Designing a minibinder against YqjC

The target was protein YqjC from Gammaproteobacteria: MEGQIMKYRTVLALALLTLTSAAQAASLCGEKEQDIQREIGYAEKHNNQHRIDGLKKALSEVRANCSDSSLRAEHQKKITHQKEEIEERRADLNEARQKGDPEKIAKREKKLAEAEDELKALEKRDY

The starting binder was: SASDEVYDSRRRLRRHDVDSEDAEDDAAENGVPEGEVRRKRMEYADAREELLRELRRAIERHLA

Here is the predicted structure of the unmutated complex.
């Protein structure tokens, strides 16, 4: 029984990896285009002409210039920058702890937690 | 790069906000007169407006 369960779990894992790869082959740039088109629709419903114009320009630039590798590279930079922000928040918290200021400690603990939560959110995204 | 310039501009704004909060807390703790606190608050607010303009320019340069 367990051997059959392990076979199904292994097959499912390989199938999920291949399905995930096929889903990723639908392209990150294609997803970005769809997101921009959705935002254009929202801006049109609210008659925000300045935002419509900017979004149409962005759509044209994505169609002409976007690559999945460039989106992944920019995403990694955002993750790296967020890790740097976390280290700054840790340094700020350490300073408050050395001074023994309980109100500053609480404020800086909150800022650190917010930065850590943002990193978790970034790491869940593909771009 | 776009991510670097926007990140750097946001970082300056975040650092400014932490510094202004600490300065106001320190002034309250040390009993600084309210007139001086108000002048410093205005000074920080003016600097913040400039940092927001910098951030907007950085975003606009890299919107494309």
């Amino acid at each position: 029984m367990e051997g059959q369960i392990m076979k199904y779990r292994t097959v499912l894992a390989l199938a999920l990896l291949t399905l995930t790869s096929a889903a990723q082959a639908a392209s990150l740039c294609g997803e970005k285009e769809q997101d921009i088109q959705r935002e254009i629709g929202y801006a049109e419903k609210h008659n925000n002409q300045h935002r419509i114009d900017g979004l149409k320009k962005a759509l044209s630039e994505v169609r002409a210039n976007c690559s999945d590798s460039s989106l992944r590279a920019e995403h990694q930079k955002k993750i790296t920058h967020q890790k740097e922000e976390i280290e700054e928040r840790r340094a700020d918290l350490n300073e408050a702890r050395q001074k023994g200021d309980p109100e500053k400690i609480a404020k800086r603990e909150k800022k650190l937690a917010e930065a850590e939560d943002e990193l978790k959110a970034l790491e869940k995204r593909d771009y | 790069s776009a991510s670097d310039e926007v990140y750097d501009s946001r970082r300056r704004l975040r650092r400014h906000d932490v510094d202004s909060e600490d300065a106001e807390d320190d002034a309250a703790e040390n009993g600084v007169p309210e007139g001086e606190v108000r002048r410093k608050r205005m000074e920080y607010a003016d600097a913040r407006e400039e940092l927001l303009r910098e951030l907007r320019r950085a975003i606009e340069r890299h919107l494309a």

All structures and binding outcomes here are a computer model's predictions about the interface, not measurements.

1. Following Val32Asp+Tyr44Phe, the binder was predicted to hold the target less tightly than the starting design, which remained the current lead. Neither Val32, in a binder loop, nor Tyr44, in helix 2, had made steady contact with the target. The candidate could not be placed with confidence, and the contacts did not explain the loss.

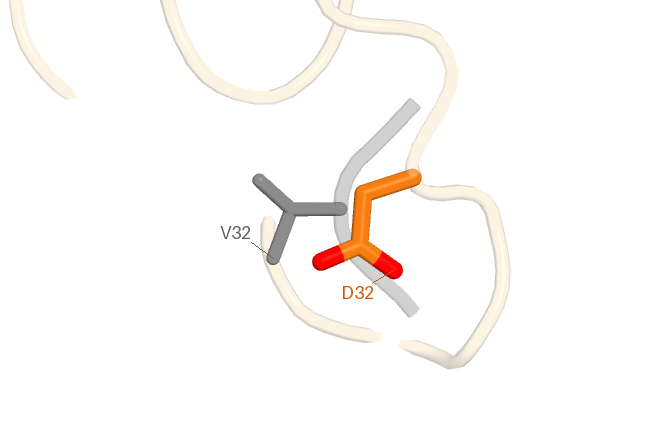
Val32Asp, with the old side chain gray and the new one orange; target residues, blue in other close-ups, are too distant to appear. Here and below, any dashes link polar atoms that lie close in one sampled model; the text counts only contacts that most of the models share.

2. The Ser3Gln+Arg14Pro candidate looked, in the model, like a far worse binder than the current lead. In binder helix 1, Ser3 had hydrogen-bonded to target Glu74 and rested against Lys77, while Arg14 had formed a salt bridge with target Glu85. No reliable complex emerged. Proline removes that charge and tends to break a helix from within, a plausible cause, although the two mutations were not tested apart.

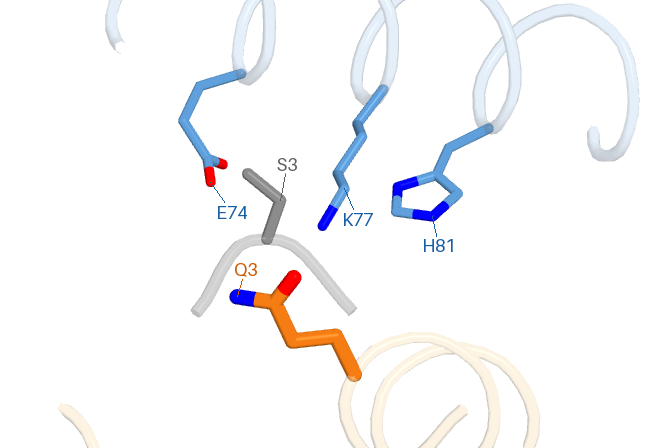
Ser3Gln overlaid on the earlier design's pose, with target Glu74, Lys77 and His81.

3. Once Asp22Asn+Glu29Phe was made, the predicted interaction was undermined. Both mutations removed acids from binder helix 1. Asp22 had paired with target Arg108, whereas Glu29 had sat near the like charge of target Asp101. Losing the salt bridge may have outweighed any relief from repulsion, but the candidate's placement was too uncertain to tell.

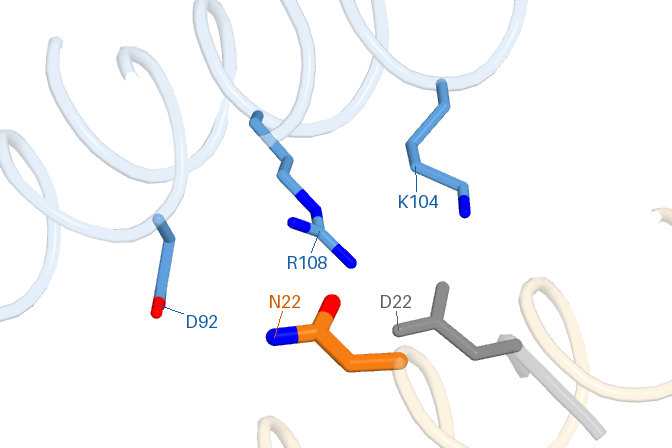
Asp22Asn, with target Asp92, Lys104 and Arg108.

4. For Tyr7Thr+Asp22Tyr, binding was expected to decrease sharply relative to the current lead. The ring of binder Tyr7, in helix 1, had lain against target His81, a contact that the much shorter threonine would struggle to reproduce. Tyrosine at binder position 22 offered no charge to target Arg108. The model found no convincing arrangement, and either mutation could have been responsible.

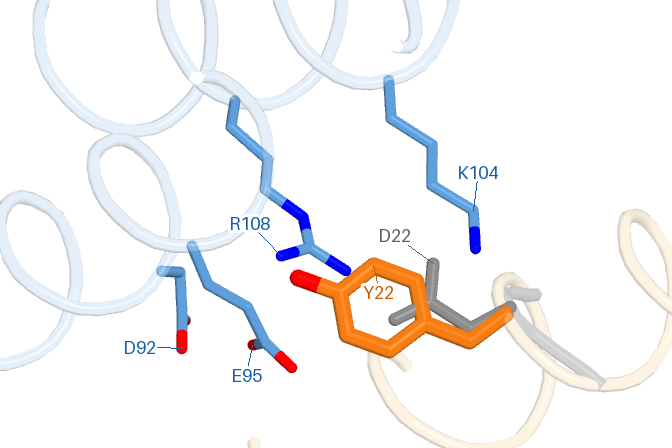
Asp22Tyr overlaid on the earlier design's pose, with target Asp92, Glu95, Lys104 and Arg108.

5. With Ala2Pro+Lys40Leu in place, the target was engaged better in the model, and this candidate became the current lead. Binder Ala2 had lacked a steady partner, and Pro2 just grazed target Glu74. Position 40, in helix 2, had no steady contact before or after. Elsewhere, binder Asp4 gained a salt bridge to target Lys77 and binder Tyr7 a hydrogen bond to target Glu84, although binder Asp22 now lay near another acid, target Glu95. Proline suits the start of a helix and may have settled this end, but its contribution was not isolated.

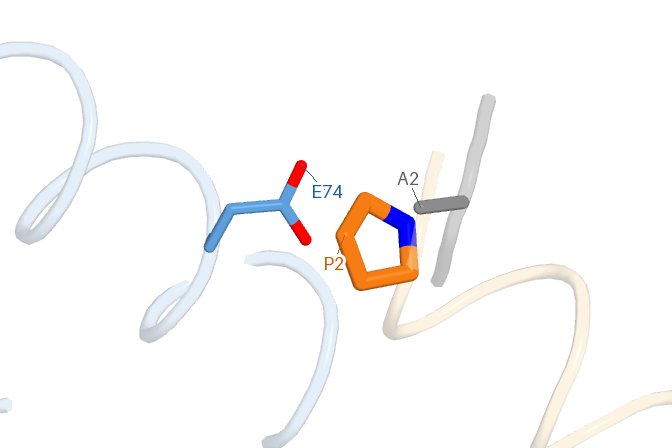
Ala2Pro, with target Glu74.

6. Given Arg15Phe+Val18Ile, the model expected greatly diminished binding. In binder helix 1, Arg15 had formed a salt bridge with target Asp92, and Val18 had brushed target Asp92 and Arg108. The candidate had no dependable binding geometry. Phenylalanine cannot balance a carboxylate, and the larger isoleucine may have added crowding.

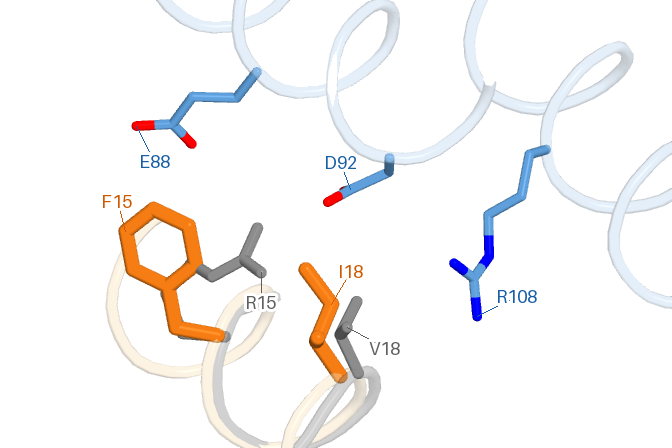
Arg15Phe+Val18Ile overlaid on the earlier design's pose, with target Glu88, Asp92 and Arg108.

7. Following Glu60Asn, the binder was predicted to bind more tightly, and the mutation was kept. In binder helix 2, Glu60 had made only glancing contact with target His50, and Asn60 made a similarly light one with target Arg51. Binder Val18 also settled against target Asp92. The gain belonged to this single mutation, though such faint local contacts did not explain why the neutral amide was preferred.

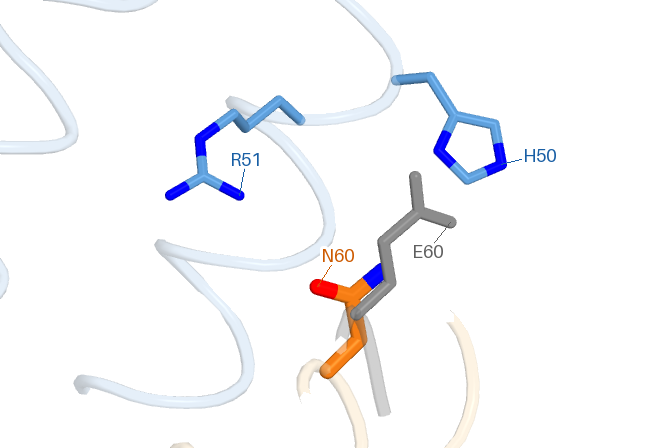
Glu60Asn, with target His50 and Arg51.

8. The Tyr7Asn candidate looked like a worse binder than the current lead in the prediction. Binder Asn7 still lay against target His81, but the tyrosine's hydrogen bond to target Glu84 was gone. Binder Arg11 also lost its packing against target Glu88, while binder Asp25 gained packing against target Lys104. Tyrosine's length probably mattered, letting its ring meet one residue while its hydroxyl reached another.

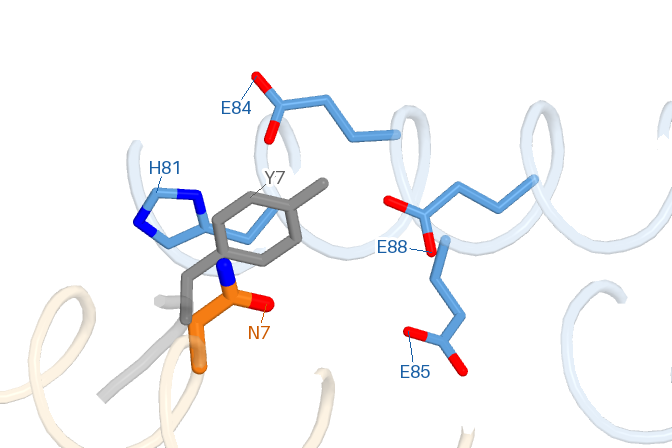
Tyr7Asn, with target His81, Glu84, Glu85 and Glu88.

9. Once Asp22Trp was made, the modelled interaction was weakened. Binder Asp22 had formed salt bridges with target Lys104 and Arg108, despite the nearby Glu95. Tryptophan instead leaned on that glutamate, and the binder shifted, breaking the bridges from its Arg10 to target Glu85 and from its Arg14 to target Glu88. Every candidate that replaced Asp22 had fared worse, suggesting that an acid here was worth some repulsion.

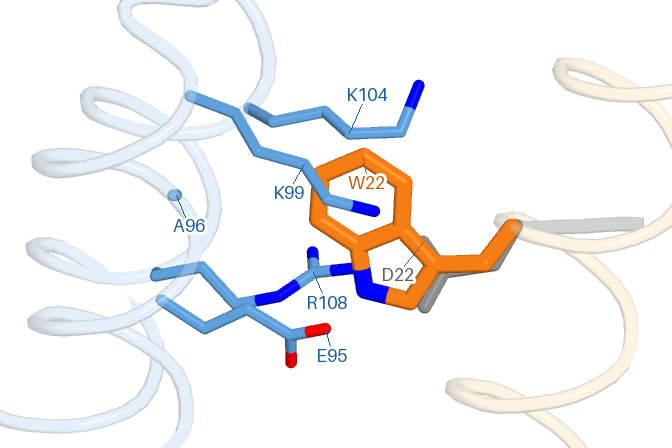
Asp22Trp, with target Glu95, Ala96, Lys99, Lys104 and Arg108.

10. For Val18His+His62Tyr, binding was expected to fall far below that of the current lead. Binder Val18 had nestled against target Asp92, while His62, in binder helix 2, had only skimmed target Lys32, Glu74 and Lys78. Both replacements were larger and may have crowded the interface, but without a trustworthy structure this remained conjecture.

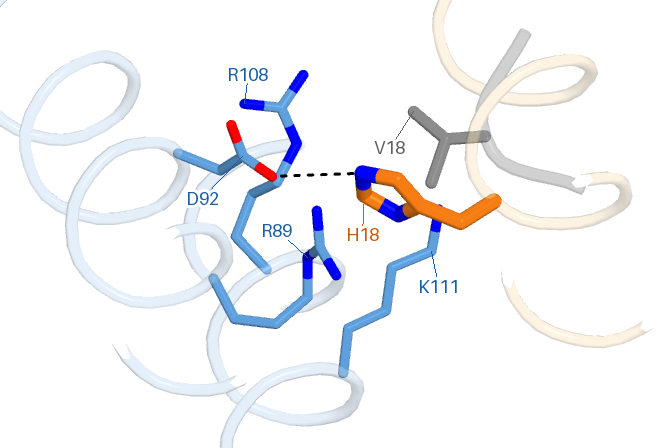
Val18His, with target Arg89, Asp92, Arg108 and Lys111.

11. With Ser3Ala+Met42Arg in place, the target was predicted to be engaged better, and both mutations were carried forward. Binder Ala3 gave up the serine's side-chain hydrogen bonds to target Glu74, yet kept its backbone hydrogen bond to that residue and its packing against target Lys77. Binder Pro2 now rested fully against target Glu74. Position 42, in helix 2, had no steady contact as either residue. The serine hydroxyl thus seemed dispensable, although either mutation could have supplied the gain.

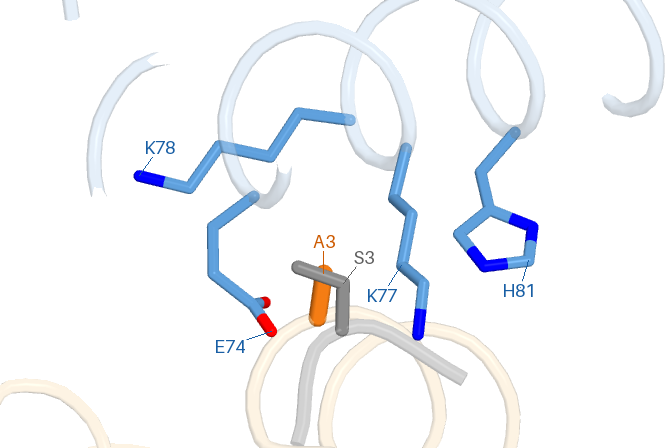
Ser3Ala, with target Glu74, Lys77, Lys78 and His81.

12. Given Val37Leu+Leu63Phe, the model expected improved binding, making this candidate the current lead. Leu63, in the binder's terminal loop, had packed against target Leu55 alone, whereas Phe63 also reached target Asp35, Ile36 and Glu39. Binder position 37, in helix 2, made no steady contact either way. The broad ring plausibly covered more of a partly hydrophobic patch, though an indirect contribution from Leu37 could not be excluded.

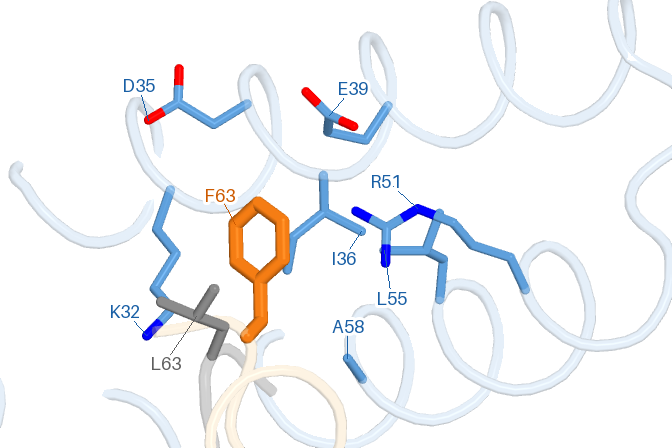
Leu63Phe, with target residues including Asp35, Ile36, Glu39 and Leu55.

13. Following Arg11Gln, the binder was predicted to bind far less tightly. Arg11, in binder helix 1, had both packed against target Glu88 and formed a salt bridge with it. Gln11 instead hydrogen-bonded to target Gln82, with the binder in a different orientation. Since one mutation sufficed for this change, the long, positive side chain appeared to be an anchor that a neutral amide could not replace.

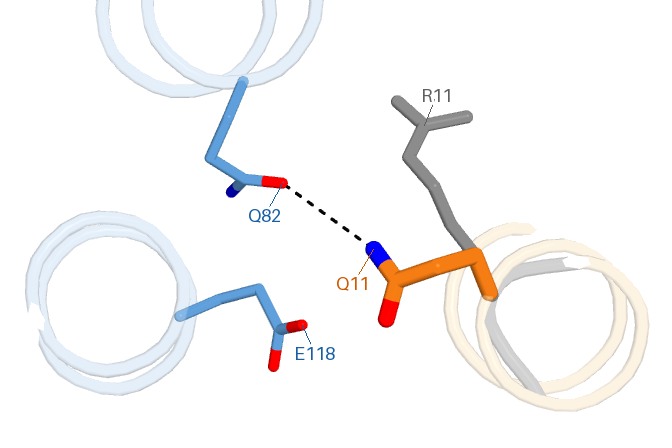
Arg11Gln, with the earlier binder overlaid on the new pose, near target Gln82 and Glu118.

14. The Arg11Asn+Glu21Ile candidate looked like a much poorer binder than the current lead in the model. Binder position 11 again lost the charge that had paired with target Glu88. Further along helix 1, Glu21 had lain against target Lys104 and formed salt bridges with target Lys107 and Arg108, which isoleucine cannot do. No well-defined complex was found. Losing Arg11 might have been enough, so the cost of Glu21Ile remained unknown.

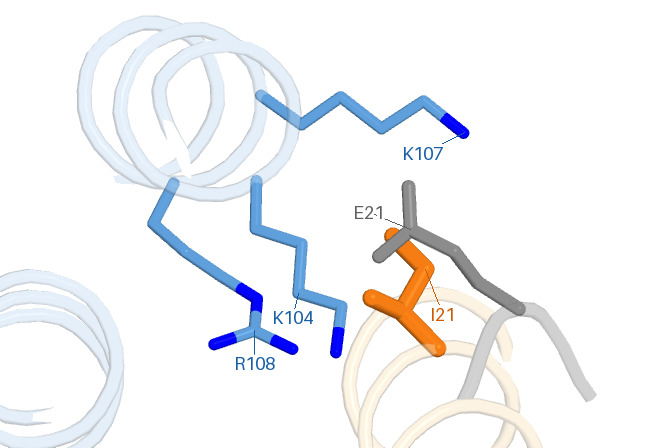
Glu21Ile, with target Lys104, Lys107 and Arg108.

15. Once Arg10Leu+Phe63Leu was made, the computed interaction was undermined. The binder docked differently: helix 1 position 10 traded its salt bridge with target Glu85 for packing against target Glu39. Binder position 63 left the patch around target Ile36 and Leu55 for target Asp53, Gly54 and Lys57. Losing both a charge pair and the aromatic contact probably loosened the earlier arrangement, in unknown proportions.

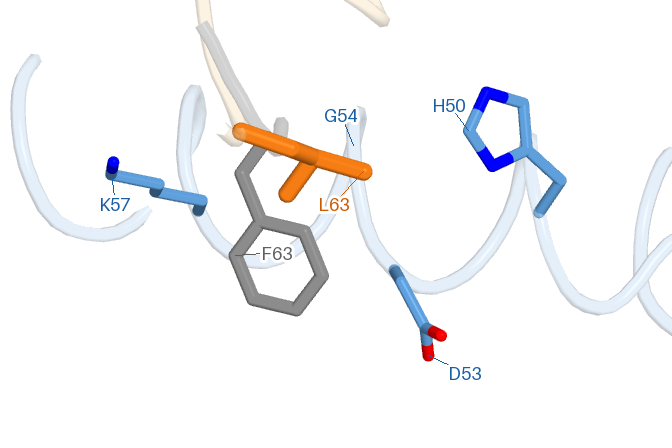
Phe63Leu, with the earlier binder overlaid on the new pose, near target His50, Asp53, Gly54 and Lys57.

16. For Asp4Tyr+Glu21Ser, binding was expected to decrease greatly relative to the current lead. In binder helix 1, Asp4 had formed a salt bridge with target Lys77 and a hydrogen bond with target His81, while Glu21 had paired with target Lys107 and Arg108. The model could not settle on a placement. Removing acids that faced two separate basic sites was a likely reason, though neither mutation was tested alone.

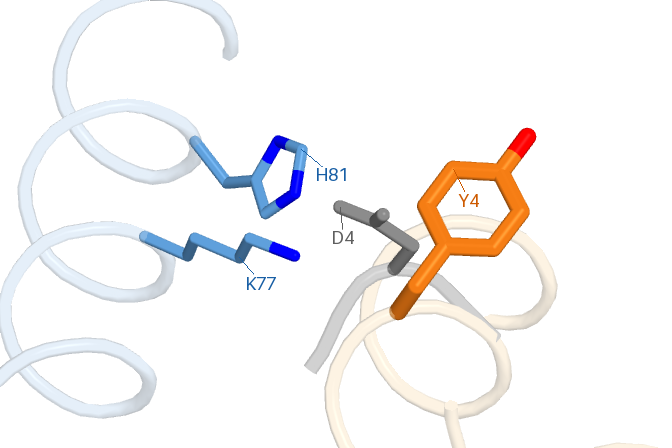
Asp4Tyr overlaid on the earlier design's pose, with target Lys77 and His81.

The best design overall was candidate 12, which carried Ala2Pro+Ser3Ala+Val37Leu+Lys40Leu+Met42Arg+Glu60Asn+Leu63Phe. It was predicted to bind far better than the starting design, with a confidently modelled interface.

Its sequence was: SPADEVYDSRRRLRRHDVDSEDAEDDAAENGVPEGELRRLRREYADAREELLRELRRAINRHFA

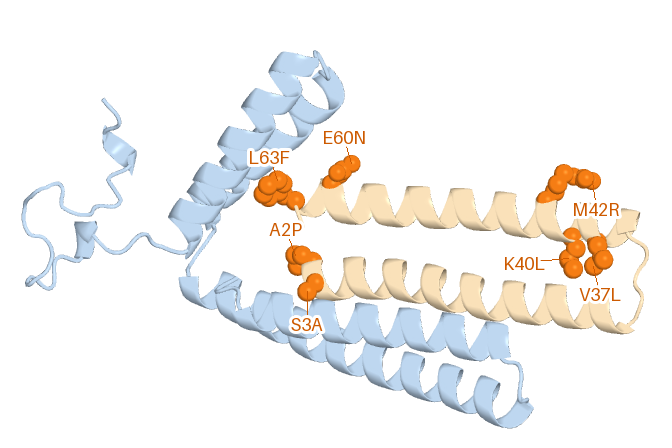
The final complex, with the target pale blue, the binder pale orange and the side chains that differ from the start shown as orange spheres.

Against YqjC, the predictions favored a binder whose first helix complemented the target's charges along its length. Binder Arg10, Arg11, Arg14 and Arg15 faced the acidic stripe of target Glu85, Glu88 and Asp92, with the clearest evidence for Arg11. Further on, the preference reversed: binder Glu21, Asp22 and Asp25 faced the basic cluster of target Lys104, Lys107 and Arg108, although only Asp22 was tested alone. Between the two groups, the binder's compact Val18 lay against target Asp92.

Near the start of that helix, the favored binder had Pro2 and a small Ala3 against target Glu74 and Lys77, an acid at position 4, and a tyrosine at position 7 spanning target His81 and Glu84. At the other end of the chain, binder Asn60 hydrogen-bonded to target Arg51 in the final model, and aromatic Phe63 covered the patch around target Ile36 and Leu55. The predictions argued against neutralizing the binder's Arg11, shortening its Tyr7 or trading its Asp22 for a bulky ring. On the weaker evidence of paired mutations, they also discouraged proline in the middle of helix 1, larger residues at position 18 and the removal of the other charge pairs.